Side-chain requirements for a nanobody against a barstar family protein

An acidic protein surface poses a problem of solvation: its carboxylates are well served by water, and a binder that covers them must supply hydrogen bonds or positive charge in return. The largely helical site considered here, on a barstar family protein from an Erysipelotrichia bacterium, mixed such groups with aliphatic and aromatic side chains. The binder was a 120-residue nanobody, numbered sequentially along its chain and not by an antibody scheme. All structures and outcomes described were computed, and none was measured.

Target sequence: MNIYILNGKMFTTKKEAYSYLKRILPLPTYFSNNLDSLYDCLVDYLQNATIILINQKDLLDNLNDYGKNIIDVFEDVTKNVENFTFIKQ

Starting nanobody: QVQLQESGGGLVQPGGSLRLSCAASGSNFRLYIMGWYRQAPGKQREQVATIMRYEGTEYADSVKGRFTISRDNAKNTVYLQMNSLKPEDTAVYYCNAYNPVVRLGPDTSWGQGTQVTVSS

Predicted starting complex, target first:
């Protein structure tokens, strides 16, 4: 079981969000900085993981609807991957 | 598993437009990659347009710039706006839902199809 902590304060722009996600999560080199690639990579590579998002208000304040869509990706992965947990603070 | 029902087909003159709809029933529509395919008599079914879960779309070269795929997850519906129609667009159009579930094989559903005829 791997635990990853994502800090919503680090999601300052769309570009910085993907740079940050690549630093924290074990995403493959073919990850292409979009929501569909993020979903596929999480499903394929982050089995048996817990993702804890702290400061989600900052994520939403910074990225608005796109931030909500990022949260949706993590939520949706929990529906398709056994032992993938997403916790929001 | 989703069940799919297409609508909006019909007879239209060259240069005209149609909007196809595909209503899905069942759970987890948002998780499906949705697509439109078409099959003319005597030909193999071919991809027309695909829309990913969140952002991506892909089109066959023959329809780029003329057709637009979109989805409304709140209504569990995918659309194909077809503009500048040509006789070669004549076919039965099928809606497809795809979720690549690795261990059980891909989860694929098809609609019954809707006829589009482009004729003078």
């Amino acid at each position: 079981m791997n635990i990853y902590i994502l800090n919503g304060k680090m999601f300052t722009t769309k570009k910085e969000a993907y740079s940050y996600l690549k630093r924290i999560l074990p995403l493959p080199t073919y990850f292409s900085n979009n929501l569909d690639s993020l979903y596929d990579c999480l499903v394929d590579y982050l089995q048996n993981a817990t993702i804890i998002l702290i400061n989600q208000k900052d994520l939403l304040d910074n990225l608005n609807d796109y931030g909500k869509n990022i949260i949706d990706v993590f939520e949706d992965v929990t529906k398709n991957v056994e032992n993938f947990t997403f916790i929001k603070q | 598993q989703v069940q799919l029902q297409e609508s909006g087909g019909g007879l239209v003159q060259p240069g005209g437009s149609l909007r196809l709809s595909c209503a899905a029933s069942g759970s987890n529509f948002r998780l499906y990659i949705m697509g439109w395919y078409r099959q003319a008599p005597g030909k193999q079914r071919e991809q027309v347009a695909t829309i990913m879960r969140y952002e991506g779309t892909e089109y066959a070269d023959s329809v780029k710039g003329r057709f637009t795929i979109s989805r409304d997850n709140a209504k569990n519906t995918v659309y194909l706006q077809m503009n500048s129609l040509k006789p070669e667009d004549t076919a039965v159009y099928y809606c497809n839902a795809y979720n690549p579930v690795v261990r059980l094989g891909p989860d694929t559903s098809w609609g019954q199809g809707t006829q589009v005829t482009v004729s003078s």

At the outset, the binder's CDR2 lay against target residues Leu35, Asp36, Tyr39 and Asp40, while CDR1 reached Asp72, Asp76 and Lys79. Each step mutated the best design so far, called the parent.

The first step changed binder Tyr54 to Ile and Asn99 to Leu. Tyr54, in CDR2, had packed against target Leu35, Asp36, Tyr39 and Val73 and hydrogen-bonded to Asp76, with its backbone bonded to Asp36; Asn99, in CDR3, had grazed Asn80. The variant showed a large loss in predicted affinity. It could not be placed reliably on the target, plausibly because isoleucine lacks both the ring and the hydroxyl.

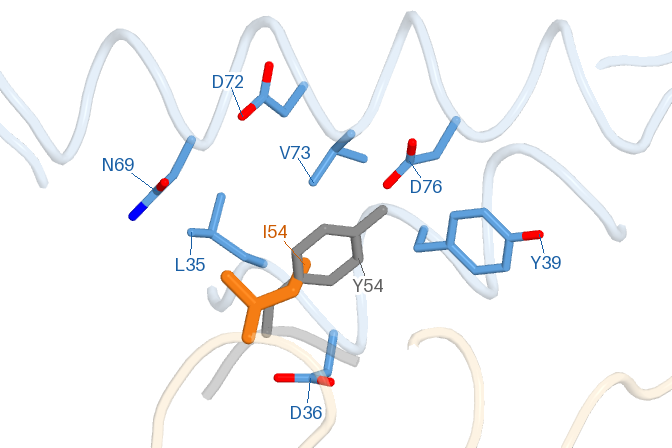
Tyr54 to Ile near target Leu35, Asp36, Tyr39, Val73 and Asp76, with the old side chain gray, the new one orange and target residues blue. In every panel, a dashed line is a polar contact in that particular model; some don't hold up in repeat predictions, and the text doesn't count them.

The second step changed Arg30 to Lys and Tyr54 to Lys. Binder Arg30, in CDR1, had formed salt bridges with target Asp72 and Asp76. On this prediction, the pair would make binding much weaker. No dependable pose emerged, suggesting that positive charge could not replace a ring among the target's nonpolar groups, although Lys30 may have contributed.

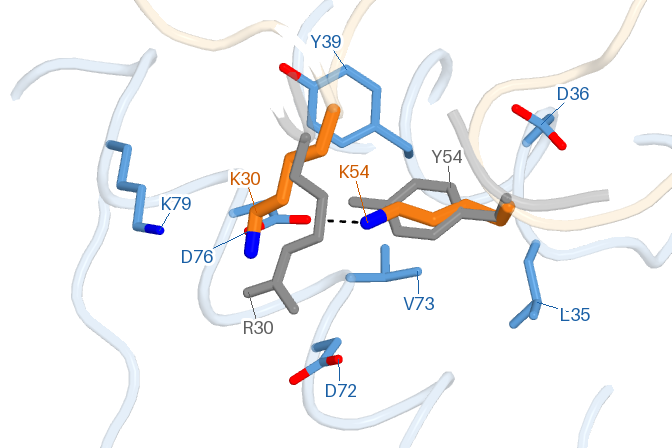
Tyr54 to Lys and Arg30 to Lys, with target Tyr39, Asp72, Val73 and Asp76.

Next, binder Asn28 was changed to Leu and Tyr98 to Asp. The former had brushed target Lys79, and the latter had no lasting contact. The variant roughly matched the parent in the model. Leu28 still brushed Lys79 and Asp98 engaged nothing, consistent with peripheral positions, though binder Glu55 lost its packing on Tyr66.

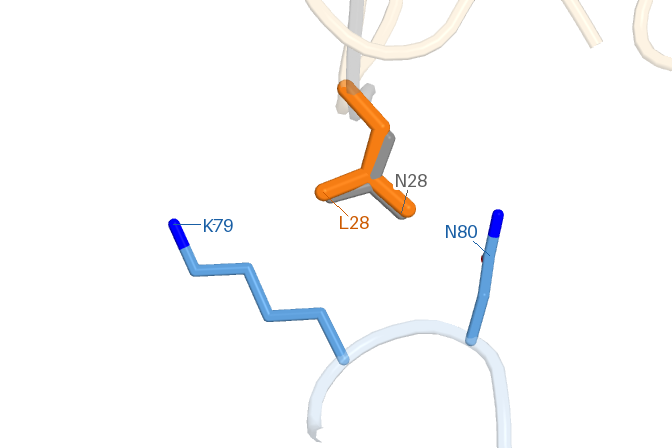
Asn28 to Leu beside target Lys79 and Asn80.

The fourth step combined Gly56 to Asn with Val101 to Gly. Binder Gly56, in CDR2, had offered target Asp36 only a backbone hydrogen bond, and Val101, in CDR3, had skimmed Asn80. The mutations were predicted to stabilize the complex, and the variant became the parent. Asn56 kept the backbone bond and added hydrogen bonds to Asn34 and Asp36, as suits an amide that both donates and accepts. Binder Val102 also gained packing on Val43, while Glu55 lost its packing on Tyr66. Either mutation could have supplied the benefit.

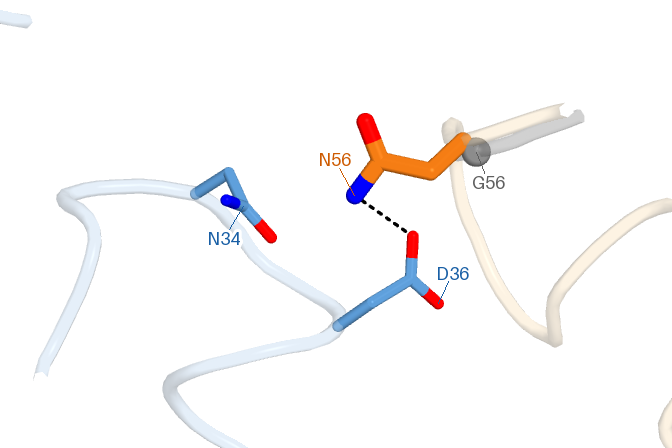
Gly56 to Asn with target Asn34 and Asp36.

The fifth step changed only binder Tyr54 to Asn, at the position spanning target Leu35, Tyr39, Val73 and Asp76. Computationally, this binder compared very unfavorably with the parent. No reliable pose was found. This mutation isolated the tyrosine's importance: a short amide presumably could neither cover the nonpolar patch nor reach Asp76.

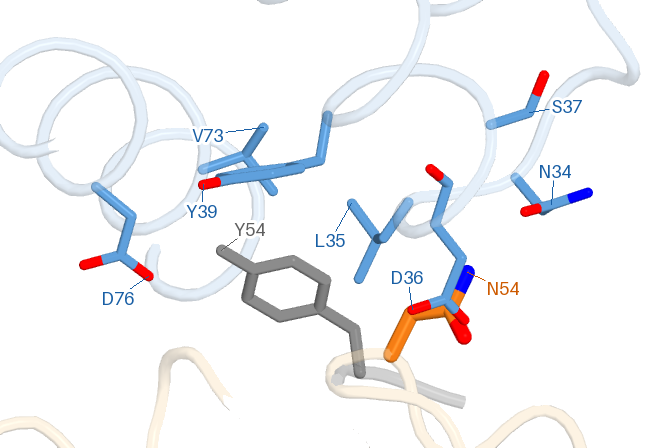
Tyr54 to Asn, laid onto the parent's pose, with target Leu35, Asp36, Tyr39, Val73 and Asp76.

The sixth step paired Tyr54 to Ile with Asn56 to Met, replacing binder residues that had hydrogen-bonded to target Asp76 and to Asn34 and Asp36, respectively. Predicted affinity fell steeply. The binding mode was again undefined; losing the tyrosine was probably sufficient, so little could be concluded about methionine.

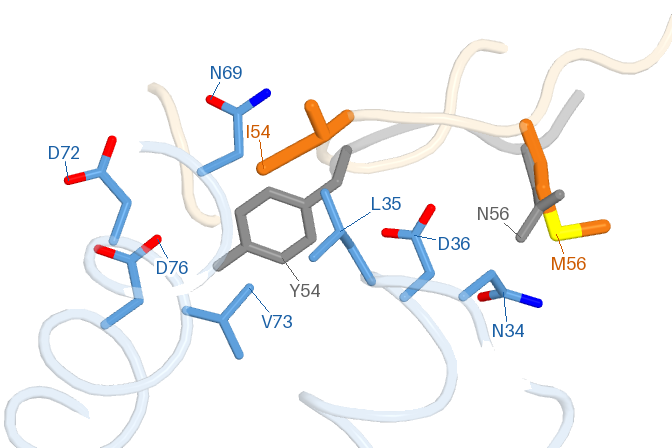
Tyr54 to Ile and Asn56 to Met, with target Asn34, Leu35, Asp36 and Asp76.

Binder Glu55 and Asn56 were then both changed to Asp. Glu55, in CDR2, had packed on target Leu35 and hydrogen-bonded to its backbone and to Tyr66, despite lying near the like-charged Asp36; Asn56 had bridged Asn34 and Asp36. The model gave a large loss in affinity. The pose shifted, neither aspartate held a contact, and binder Tyr54 left Tyr39. Shortened reach at 55 and added negative charge beside Asp36 were both plausible causes.

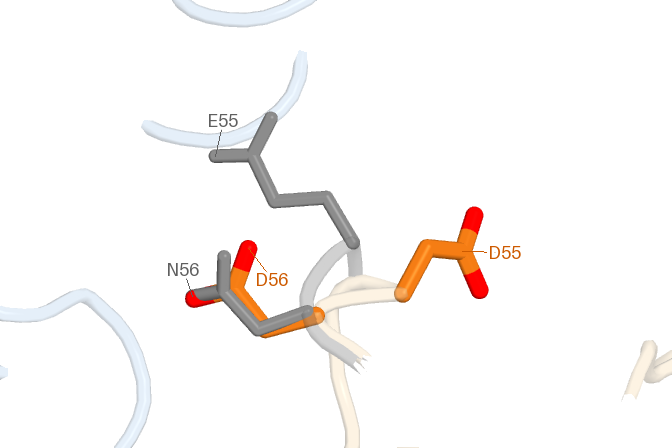
Glu55 to Asp and Asn56 to Asp, with the old binder laid onto the new pose and no target residue near enough to draw.

The eighth step changed binder Asn28 to Leu and Val102 to Gly. Asn28 had lightly touched target Lys79, and Val102, in CDR3, had packed on Val43. On this prediction binding would be stronger, and both mutations were carried forward. Leu28 made no persistent contact and Gly102 merely grazed Asn80, but the backbone of binder Gly101 now hydrogen-bonded to Asn80. A second glycine may have let the loop settle there, though its effect was not isolated.

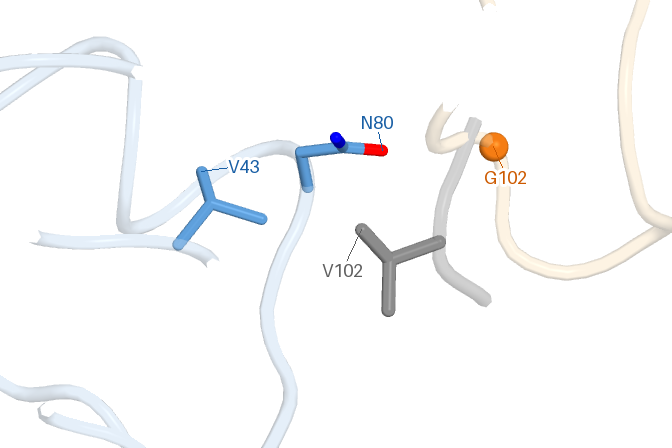
Val102 to Gly with target Val43 and Asn80.

The ninth step introduced Arg30 to Gly and Asn99 to Pro. Binder Arg30 had bridged target Asp72 and Asp76, and Asn99 had lain at the edge of Asn80. The variant greatly underperformed the parent in the calculation. Neither new residue held the target, the pose moved, and the Gly101 bond to Asn80 disappeared. New CDR3 contacts with target Tyr39 and Asp44 evidently did not offset the lost salt bridges or any strain from proline.

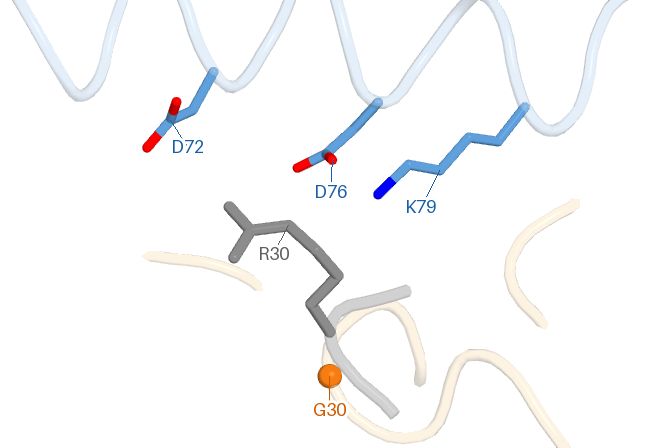
Arg30 to Gly with target Asp72, Asp76 and Lys79.

The tenth step changed Pro106 to Gly, at a binder CDR3 position without stable target contacts. The predicted stability of the complex was essentially unchanged, and the parent was retained. Gly106 likewise touched nothing consistently, and new packing of binder Leu31 on target Tyr39 brought no evident benefit.

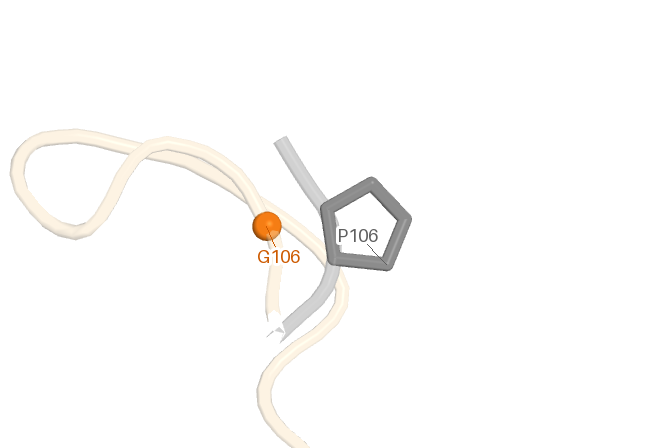
Pro106 to Gly, with no target residue near enough to draw.

Binder Asn56 and Gly101 were next both changed to Thr. Asn56 had hydrogen-bonded to target Asn34 and Asp36, and the Gly101 backbone to Asn80. Computationally, the variant bound less favorably than the parent. Thr56 held Asp36 but not Asn34, while Thr101 traded the Asn80 bond for packing on Val43. Added packing, including some on Lys79, apparently did not repay two lost hydrogen bonds.

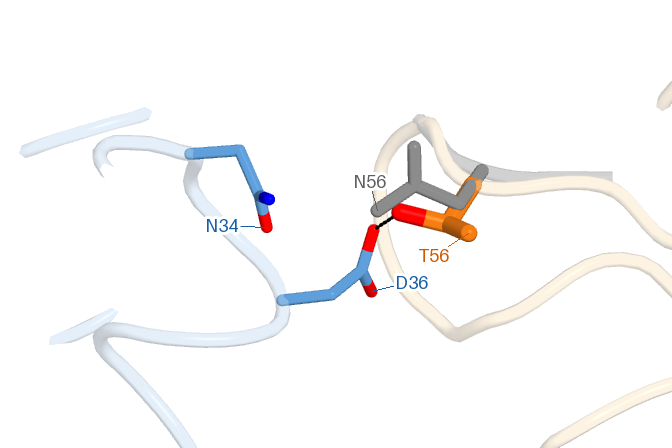
Asn56 to Thr with target Asn34 and Asp36.

The twelfth step changed Leu31 to His and Arg103 to Tyr. Binder Leu31, in CDR1, had packed on target Asp76, and Arg103, in CDR3, had formed a salt bridge with Glu82. Modelled affinity dropped sharply. His31 packed on Asp76 and Lys79, but Tyr103 only skimmed Asn80 and Glu82, and binder Arg30 lost packing on Asp76 and neared the like-charged Lys68. The lost ion pair and the disturbed CDR1 could each have contributed.

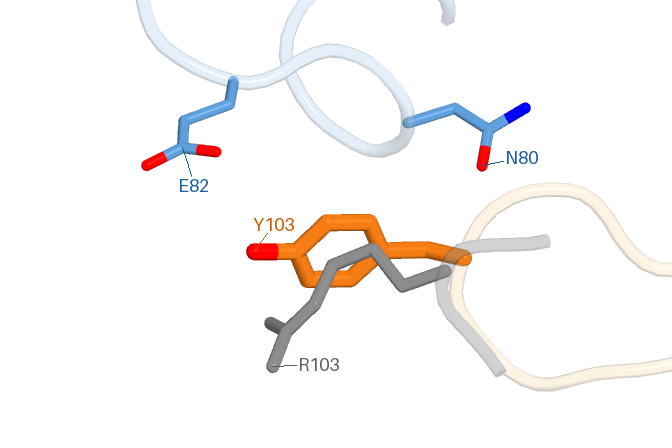
Arg103 to Tyr with target Asn80 and Glu82.

The thirteenth step changed binder Asp107 to Glu, where CDR3 had no sustained contact with the target. There was no appreciable change in predicted affinity, and the parent stood. Glu107 also stayed clear of the target, as expected of a conservative exchange outside the interface, although binder Leu31 again picked up Tyr39.

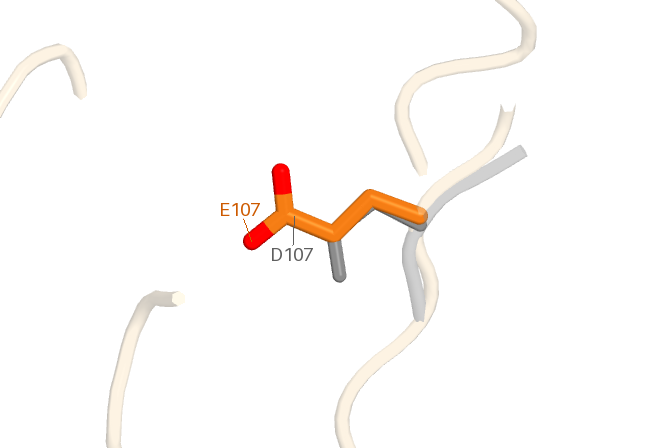
Asp107 to Glu, with no target residue within drawing range.

The fourteenth step combined Arg53 to Lys with Asn99 to Asp. Binder Arg53, in CDR2, had packed on target Tyr39, bonded through its backbone to Asp36 and formed a salt bridge with Asp40; Asn99 had brushed Asn80. On this prediction, binding would be far weaker. Lys53 kept the first two contacts but not the salt bridge, perhaps lacking the reach of a guanidinium. Asp99 made no lasting contact and the Gly101 bond to Asn80 vanished, so either mutation may have been responsible.

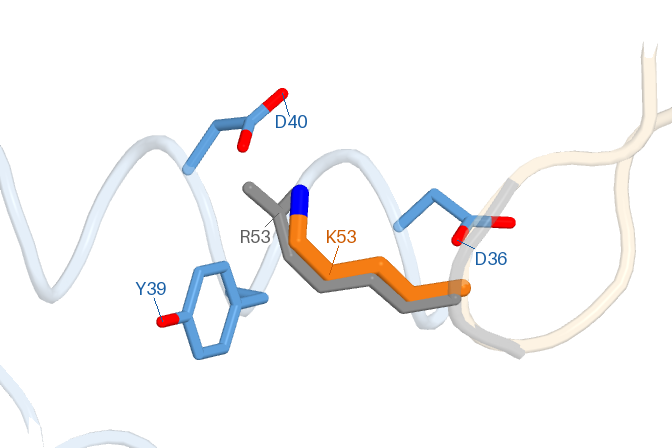
Arg53 to Lys with target Asp36, Tyr39 and Asp40.

Binder Leu31 was then changed to Pro and Glu55 to Arg. Leu31 had rested on target Asp76, while Glu55 had packed on Asn34 and Leu35 and hydrogen-bonded to the Leu35 backbone and Tyr66. The variant fell far short of the parent in the model. It had no trustworthy pose. Arginine, though complementary to the site's charge, cannot accept hydrogen bonds as glutamate does, and proline may also have distorted CDR1.

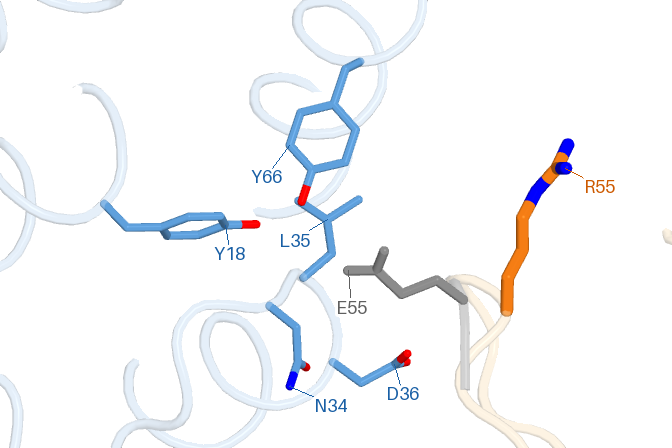
Glu55 to Arg with target Asn34, Leu35, Asp36 and Tyr66.

The sixteenth step changed binder Glu55 and Gly102 both to Leu. Glu55 had engaged target Leu35 and Tyr66, and Gly102 had just reached Asn80. The pair was predicted to destabilize the complex severely. Leu102 packed on Val43 and Asp44, but Leu55 held no contact and binder Asn56 lost all its hydrogen bonds. Together with the Asp and Arg variants, this suggested that position 55 needed an acceptor of glutamate's length, although it was never mutated alone.

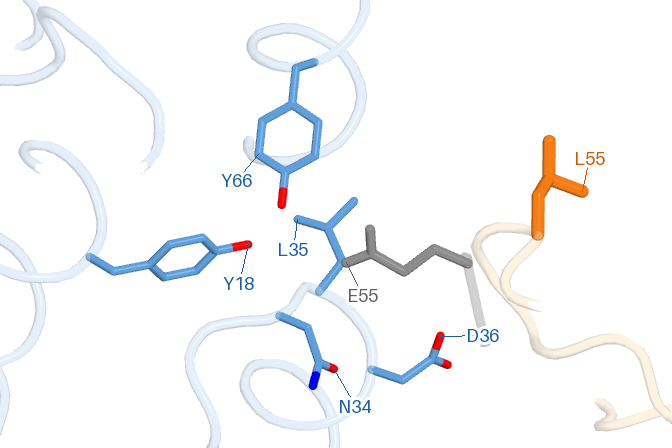
Glu55 to Leu with target Asn34, Leu35, Asp36 and Tyr66.

The seventeenth step changed binder Asn99, in marginal contact with target Asn80, to Leu. Computationally, this binder compared favorably with the parent and replaced it. Leu99 itself still only grazed Asn80, but the backbones of binder Arg103 and Leu104 gained hydrogen bonds to that residue, and Leu31 packed on Tyr39. The effect was probably indirect, through the conformation of CDR3. It also pointed to Tyr54 to Ile as the liability in the first step, albeit on a different parent.

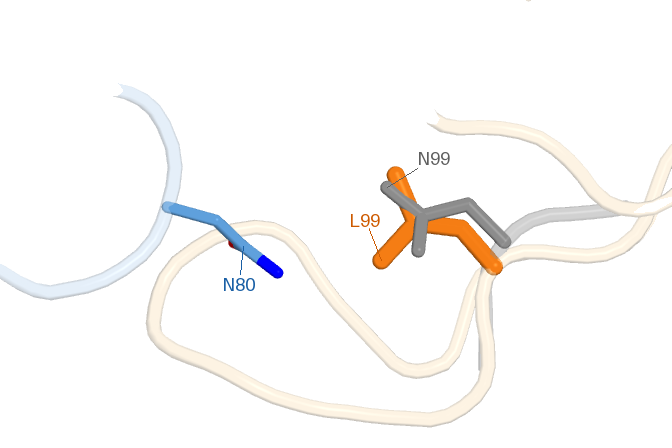
Asn99 to Leu beside target Asn80.

This variant was the best overall, with a confidently modelled interface and far better predicted binding than the starting nanobody. It carried Asn28 to Leu, Gly56 to Asn, Asn99 to Leu, Val101 to Gly and Val102 to Gly.

Final nanobody: QVQLQESGGGLVQPGGSLRLSCAASGSLFRLYIMGWYRQAPGKQREQVATIMRYENTEYADSVKGRFTISRDNAKNTVYLQMNSLKPEDTAVYYCNAYLPGGRLGPDTSWGQGTQVTVSS

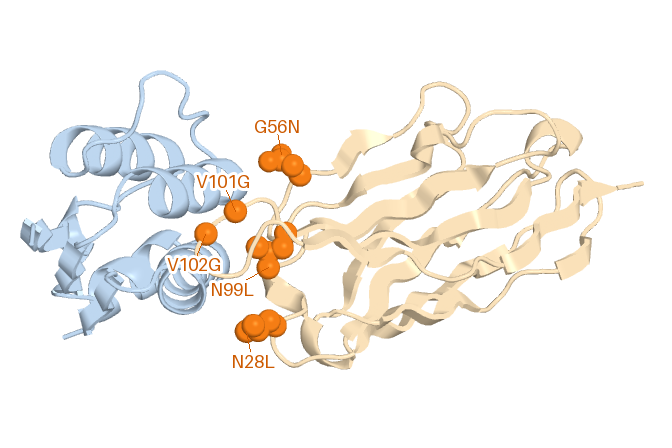
The final complex, with the target pale blue, the binder pale orange and side chains differing from the start as orange spheres.

The predictions favored an interface centered on binder CDR2. Position 54 called for tyrosine, with a ring against target Leu35, Tyr39 and Val73 and a hydroxyl for Asp76. On evidence from paired mutations, they also favored glutamate at 55 for the Leu35 backbone and Tyr66, a neutral amide at 56 for Asn34 and Asp36, and arginines at 53 for Asp40 and at 30 for Asp72 and Asp76. In CDR3 they favored leucine at 99 and glycines at 101 and 102, with the backbone at 101, 103 and 104 bonded to target Asn80. Leu31 and Arg103 were best retained, whereas positions 28, 98, 106 and 107 appeared tolerant. The predictions weighed against replacing Tyr54, adding negative charge beside Asp36, assuming that lysine could stand in for arginine, and exchanging well-placed hydrogen bonds for extra packing.